# Tuning a nanobody against a cupin domain, mutation by mutation

The target is a cupin type-2 domain-containing protein from Thermotogota: MKKVNMKELPVIFQKEGIKAKRIYDREAAQANIITIEPGYTLPLHTVPVDIFMFVLEGKGRFTIGDECFELTKHELIEGPKDVPHGIENTGNDPLKVLVVKTPRG

The starting binder is a 125-residue nanobody: EVQLLESGGGLVQPGGSLRLSCAASGRTDSIFAMGWFRQAPGKGREFVATILWRSGYPYYGDSVKGRFTISRDNSKNTAYLQMNSLRAEDTAVYYCAALGPGSGSLRKEEGYDYWGQGTQVTVSS

Co-folded model of the target and the binder:
Amino acid sequence: MKKVNMKELPVIFQKEGIKAKRIYDREAAQANIITIEPGYTLPLHTVPVDIFMFVLEGKGRFTIGDECFELTKHELIEGPKDVPHGIENTGNDPLKVLVVKTPRG
Amino acid sequence: EVQLLESGGGLVQPGGSLRLSCAASGRTDSIFAMGWFRQAPGKGREFVATILWRSGYPYYGDSVKGRFTISRDNSKNTAYLQMNSLRAEDTAVYYCAALGPGSGSLRKEEGYDYWGQGTQVTVSS
Repeated sequence: MKKVNMKELPVIFQKEGIKAKRIYDREAAQANIITIEPGYTLPLHTVPVDIFMFVLEGKGRFTIGDECFELTKHELIEGPKDVPHGIENTGNDPLKVLVVKTPRG
Repeated sequence: EVQLLESGGGLVQPGGSLRLSCAASGRTDSIFAMGWFRQAPGKGREFVATILWRSGYPYYGDSVKGRFTISRDNSKNTAYLQMNSLRAEDTAVYYCAALGPGSGSLRKEEGYDYWGQGTQVTVSS
């Protein structure tokens, strides 16, 4: 078993104030850290598996289907499979969100 | 505070089209979504459509899906509702509404913080 430090991991996606690092990738689960700069939005999209999202830093507005929720540090929200979800950074600091797919899909 | 100024209502024949506009002013940086509800004579207020402000993702009520299109122009702080294939059942007062900060349902009127004055749409022969 090896410890993973996200600071040493490569960015696997970067576009318009949004970047992602993959911190765990197994058949049973895939975990990414998504960083969204102030004023930027991860657009609504679907994934074919259930996910959960956990706020590590900052605050944001999460849209799940036709409901919206404001979340801050240490709050969790689920994203059911095939339900559109998106994230807007509503704060003045970077928003960091742990996003976990179970299974990896 | 956010103020909503509506326009574009009127009288139209069945099968016709109308375009509603809703221009926002004031603290528009707090708007999360903007859309329309409508109230027909003798009925309660019904969700019509809303659009997420930054992403442009639209939501539609079942009765208008496929006939109405919502859009927005962020540079003008204005939302638009294109209403095609209008029917007598579309006759109502249409209210522009904006959802501000916090949690809520995009399809329910109690989630919306700001409201326009309403504009009459009448579909009649």

The site combines strand residues of the target, including R61, C68, E70 and E88, with loop residues such as L44, G65 and D66. The nanobody's CDR3 runs along the stretch from D66 to E70, CDR2 reaches toward L44, G65 and E88, and F32 in CDR1 rests against the target's R61 and C68. Numbering is sequential along each chain and follows no antibody scheme.

Every structure and binding effect here is a computed prediction, untested by measurement, and may be mistaken. Each variant changes one nanobody residue in the running best and is compared with it.

## L106R

L106R in CDR3 is computed to be strongly unfavorable. The leucine lies against the target's D66, and their backbones share a hydrogen bond. Arginine might seem a natural partner for an aspartate, but this variant cannot be placed reliably on the target, so the structural cause is uncertain.

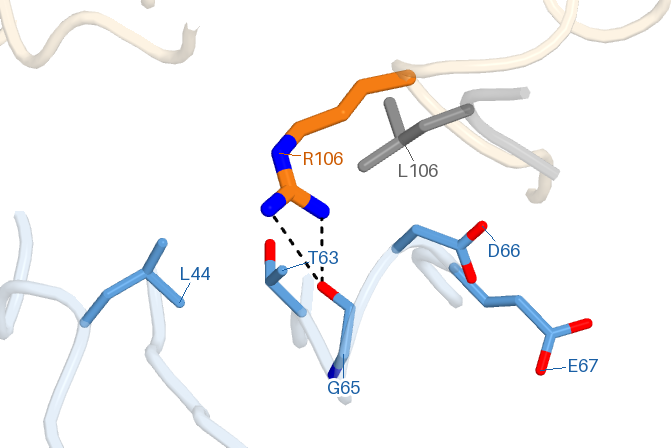
L106R near target residues T63, D66 and E67, with the old side chain gray, the new one orange and the target's residues blue. Dashes in these pictures mark polar contacts in a single prediction; the text follows the consensus of the predictions, so the two can differ.

## Y59H

With Y59H in CDR2, predicted binding is reduced. The tyrosine hydrogen-bonds to the backbone of the target's G65 and leans on G65 and D66. Histidine is shorter and may not span that gap, though the variant has no trustworthy docked structure to confirm this.

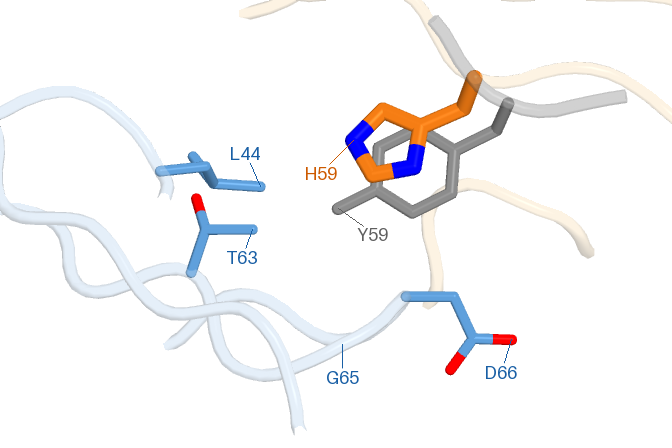
Y59H beside target residues G65 and D66.

## L106Y

L106Y is a far better predicted binder and becomes the running best. Tyrosine keeps the backbone bond and packing with the target's D66, extends across T63 and C68, and hydrogen-bonds to T63. A broad ring with a polar tip appears to suit this patch. Meanwhile, the nanobody's F32 trades its contact with C68 for the target's T90.

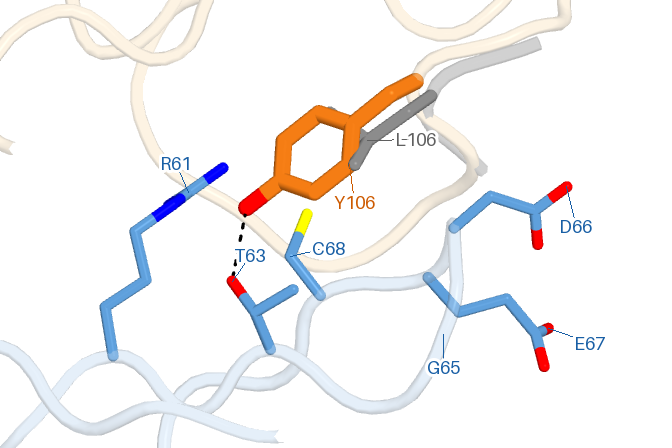
L106Y with target residues T63, D66 and C68.

## R107Y

Next door in CDR3, R107Y ranks much worse. The arginine sits against the target's D66 and forms a salt bridge with it. Tyrosine removes the charge and adds a rigid ring, but with the binding geometry unresolved, this variant cannot show which matters.

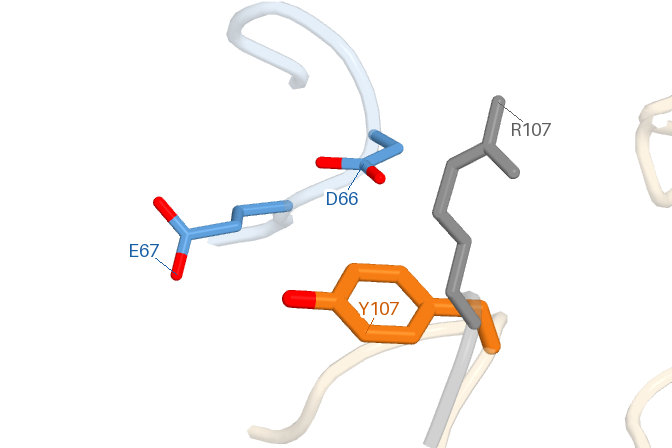
R107Y near target residues D66 and E67.

## Y106V

Y106V is predicted to impair binding severely. Valine retains the interactions with the target's D66 but loses T63 and C68, probably because it is short and has no polar tip. The nanobody's F32 shifts back from T90 to C68, and its G102 loses a backbone hydrogen bond to the target's E70.

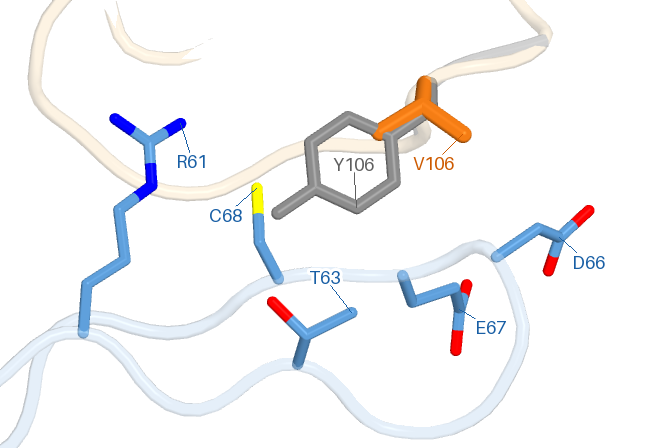
Y106V with target residues T63, D66 and C68.

## S55D

Predicted binding is improved by S55D in CDR2. Serine makes no lasting contact here, whereas aspartate nestles against the target's P43 and hydrogen-bonds to the backbone of L44. A carboxylate is a good acceptor for a backbone NH, which plausibly explains the gain. D55 joins Y106 in the running best.

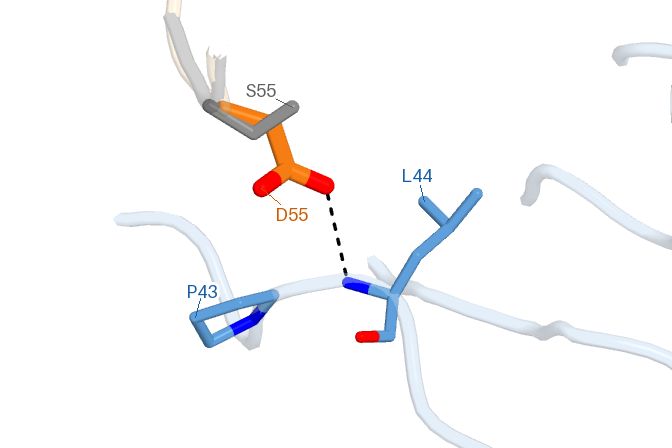
S55D beside target residues P43 and L44.

## R107I

R107I leaves predicted binding essentially unchanged, and the running best keeps arginine. Isoleucine gives up the salt bridge but still touches the target's D66, while the nanobody's Y106 picks up contact with E67. The charge therefore looks dispensable, suggesting that the earlier tyrosine suffered from its size or shape.

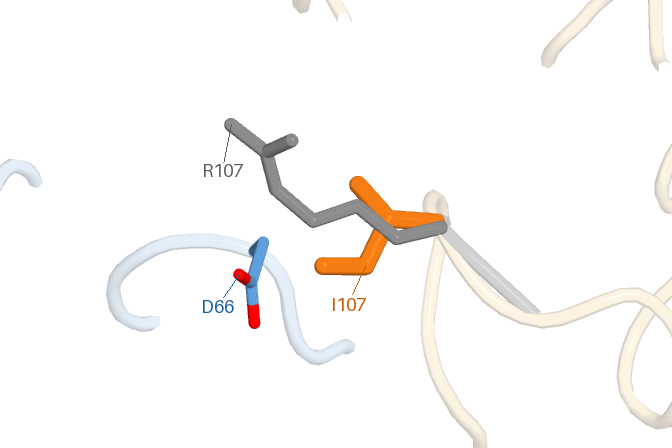
R107I next to target residue D66.

## Y106F

Y106F is a much poorer predicted binder. Phenylalanine still covers the target's T63, D66 and C68, keeps the backbone bond and even adds E67. What disappears is the hydrogen bond to T63. Since the two side chains differ only by a hydroxyl, this is good evidence that the tyrosine's polar tip matters.

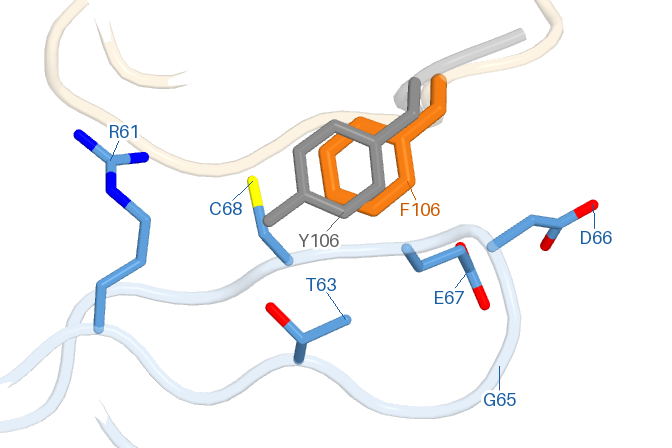
Y106F with target residues T63, D66, E67 and C68.

## P101L

P101L in CDR3 is computed to be unfavorable. Proline only grazes the target's R61 and E70, and leucine only grazes R61, but the neighboring G102 loses its backbone bond to E70. Proline restricts backbone motion, so its role may be to hold the loop in shape.

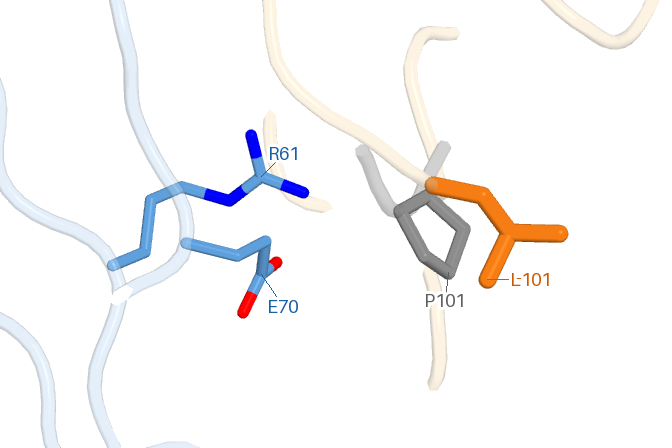
P101L near target residues R61 and E70.

## R54Y

Predicted binding is sharply reduced by R54Y in CDR2. Arginine forms a salt bridge with the target's E88, hydrogen-bonds to the backbone of G39 and lies against both. Tyrosine cannot supply the charge pairing, a possible cause, although the model settles on no dependable arrangement for this variant.

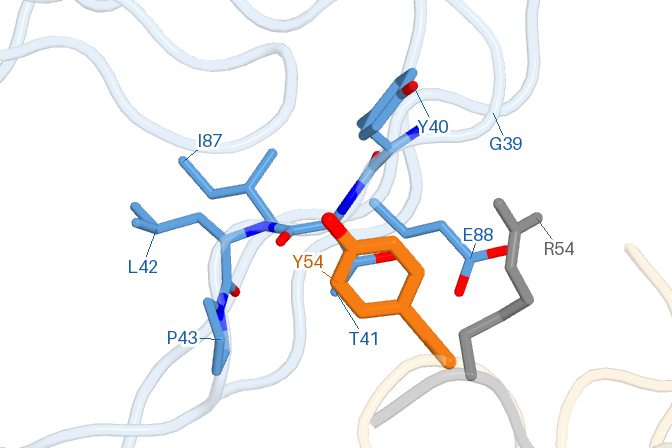
R54Y laid onto the earlier design's pose, near target residues G39, T41 and E88.

## G100Q

G100Q in CDR3 ranks far worse. The glycine's backbone hydrogen-bonds to the target's R61, while glutamine makes no consistent contact with the target. Glycine allows tight turns and close approaches, and a side chain here may prevent either.

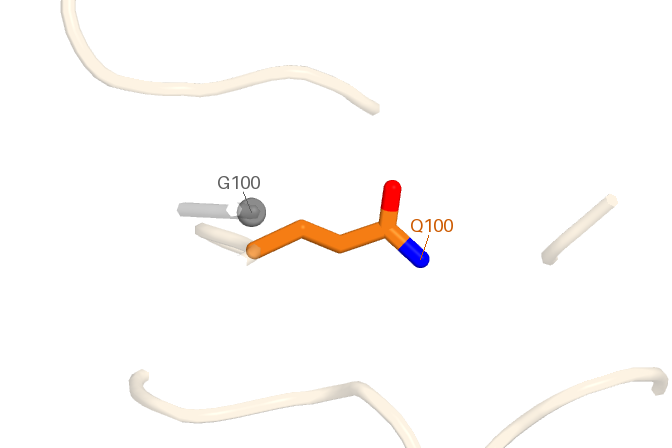
G100Q, with no target residue close enough to be drawn.

## G102S

G102S is predicted to impair binding. Glycine uses its backbone to hydrogen-bond to the target's R61 and E70, and serine keeps only the R61 link. The nanobody's P101 gains a backbone bond to R61, apparently without making up the loss. Even a small side chain seems to disturb this stretch.

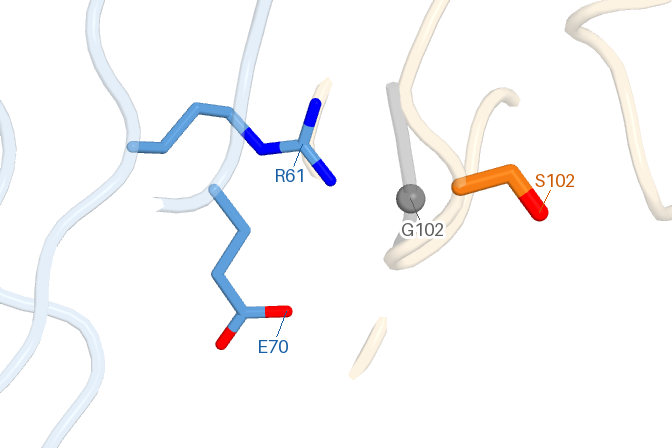
G102S with target residues R61 and E70.

## S103D

S103D in CDR3 is computed to be favorable and is carried forward with Y106 and D55. Like serine, aspartate hydrogen-bonds to the backbone of the target's E70, and it also settles against F69. Elsewhere, the nanobody's R54 switches its backbone partner from the target's G39 to N89, and F32 loses contact with E88. The gain may reflect the added packing, a firmer hydrogen bond or this rearrangement.

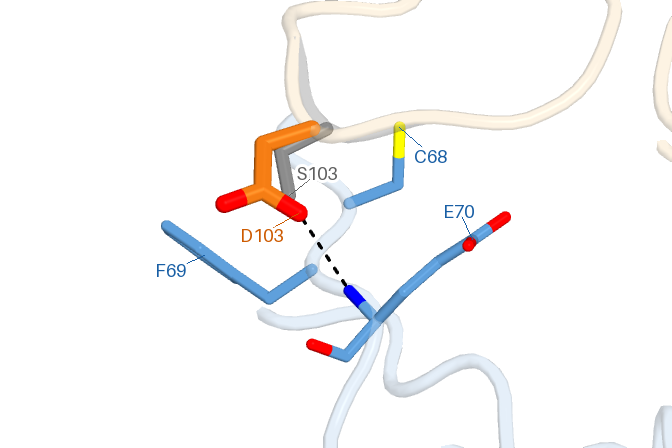
S103D alongside target residues C68, F69 and E70.

## L52N

With L52N in CDR2, predicted binding is greatly reduced. Leucine makes a hydrophobic contact with the target's L44, while the polar asparagine merely brushes T63. The nanobody's R54 and D55 lose their bonds to the N89 and L44 backbones, and Y59 stops packing against G65. Its S105 does gain a bond to the D66 backbone, but the wider losses suggest that L52 helps seat all of CDR2.

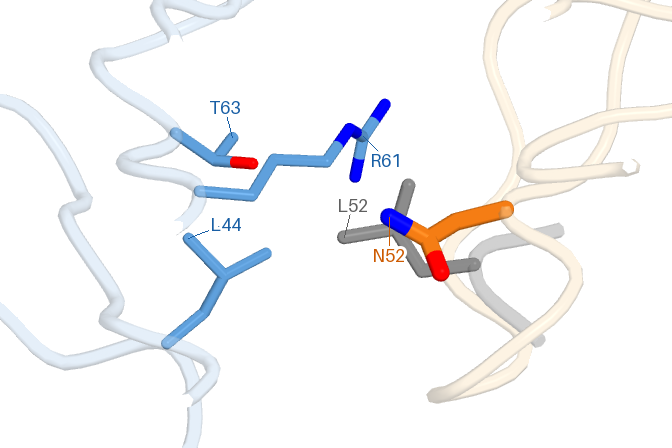
L52N near target residues L44 and T63.

## F32L

F32L in CDR1 gives a poorer predicted binder. Phenylalanine spans the target's R61 and T90. The smaller leucine stays on R61 and bonds to it through its backbone, but no longer reaches T90. Among the other nanobody residues, Y106 gains a hydrogen bond to R61, G102 loses its own, and R54 lets go of N89. The ring probably fills this space better.

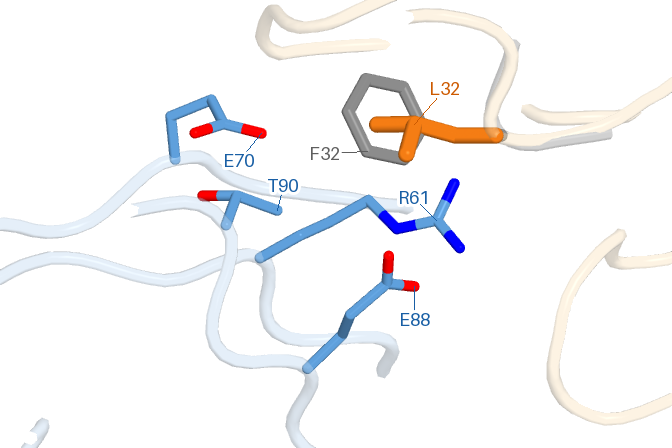
F32L with target residues R61 and T90.

## Y106I

Y106I ranks worse. Like valine, isoleucine holds on to the target's D66 and loses T63 and C68, again consistent with a need for tyrosine's reach and hydroxyl. The nanobody's R54 regains its G39 contacts, while Y59 comes off D66. The contacts do not clearly explain why this penalty is milder than for valine or phenylalanine.

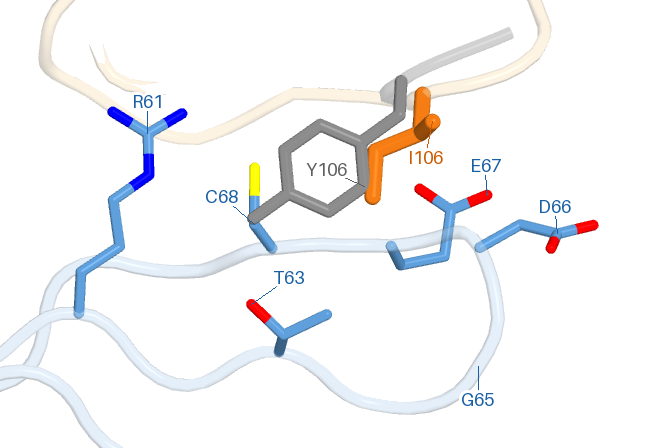
Y106I with target residues T63, D66 and C68.

## Y59S

Y59S is computed to be highly unfavorable. Serine has a hydroxyl too, but it loses the hydrogen bond and packing with the target's G65 and only skims D66. Added contacts from the nanobody's F32, R54 and Y106, to E88, G39 and E67 respectively, do not compensate. Together with histidine, this suggests that the position needs tyrosine's full length.

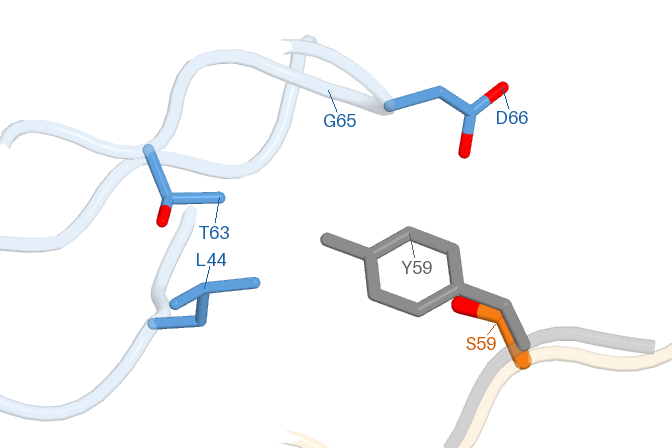
Y59S near target residues G65 and D66.

## D103I

D103I is predicted to impair binding. Isoleucine still lies against the target's F69, but its side chain cannot hydrogen-bond to the E70 backbone as serine and aspartate do. Packing alone appears insufficient, so the running best keeps D103.

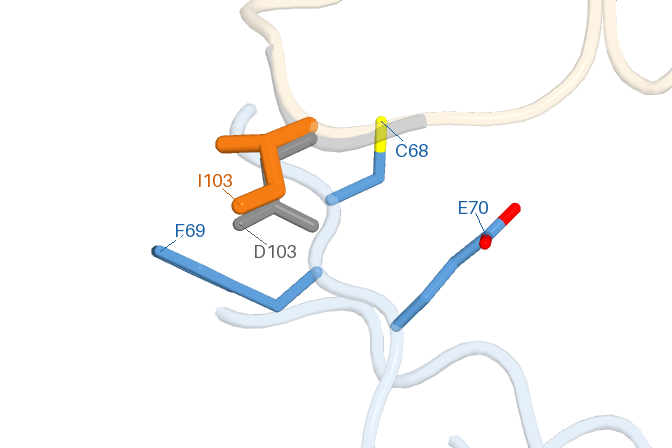
D103I alongside target residues F69 and E70.

## The final design

The best design overall combines L106Y, S55D and S103D. It is a far better predicted binder than the start, with a confidently modelled interface.

Its sequence is: EVQLLESGGGLVQPGGSLRLSCAASGRTDSIFAMGWFRQAPGKGREFVATILWRDGYPYYGDSVKGRFTISRDNSKNTAYLQMNSLRAEDTAVYYCAALGPGDGSYRKEEGYDYWGQGTQVTVSS

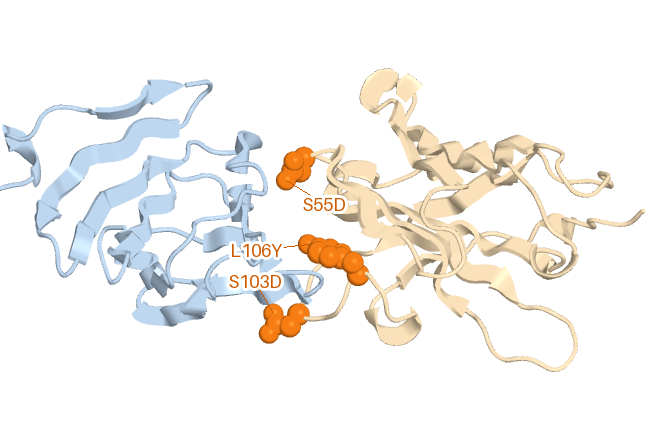
The final complex, with the target pale blue, the nanobody pale orange and the side chains changed from the start as orange spheres.

## What this target wants from a binder

The predictions favor a CDR3 that hydrogen-bonds along the target's D66 to E70 stretch, with the backbones of nanobody residues 104 and 106 pairing with C68 and D66. Position 106 calls for tyrosine, whose ring covers T63, D66 and C68 while its hydroxyl bonds to T63. Position 103 does best with aspartate, which combines F69 packing with a bond to the E70 backbone. Glycine, proline and glycine are preferred at 100 to 102, probably for loop shape. Position 107 accepts arginine or isoleucine, but tyrosine is disfavored.

In CDR2, the predictions favor hydrophobic L52 against the target's L44, positively charged R54 at E88, D55 as an acceptor for the L44 backbone, and Y59 to reach G65. In CDR1, they favor the F32 ring across R61 and T90.

The changes to avoid, by these calculations, are stripping the hydroxyl from Y106, shortening Y59, making position 52 polar and adding side chains to G100 or G102. An opposite charge near an acidic target residue is no guarantee of a predicted gain, as L106R shows. Every favorable mutation here instead places a polar side chain where it can both pack against the target and hydrogen-bond to it.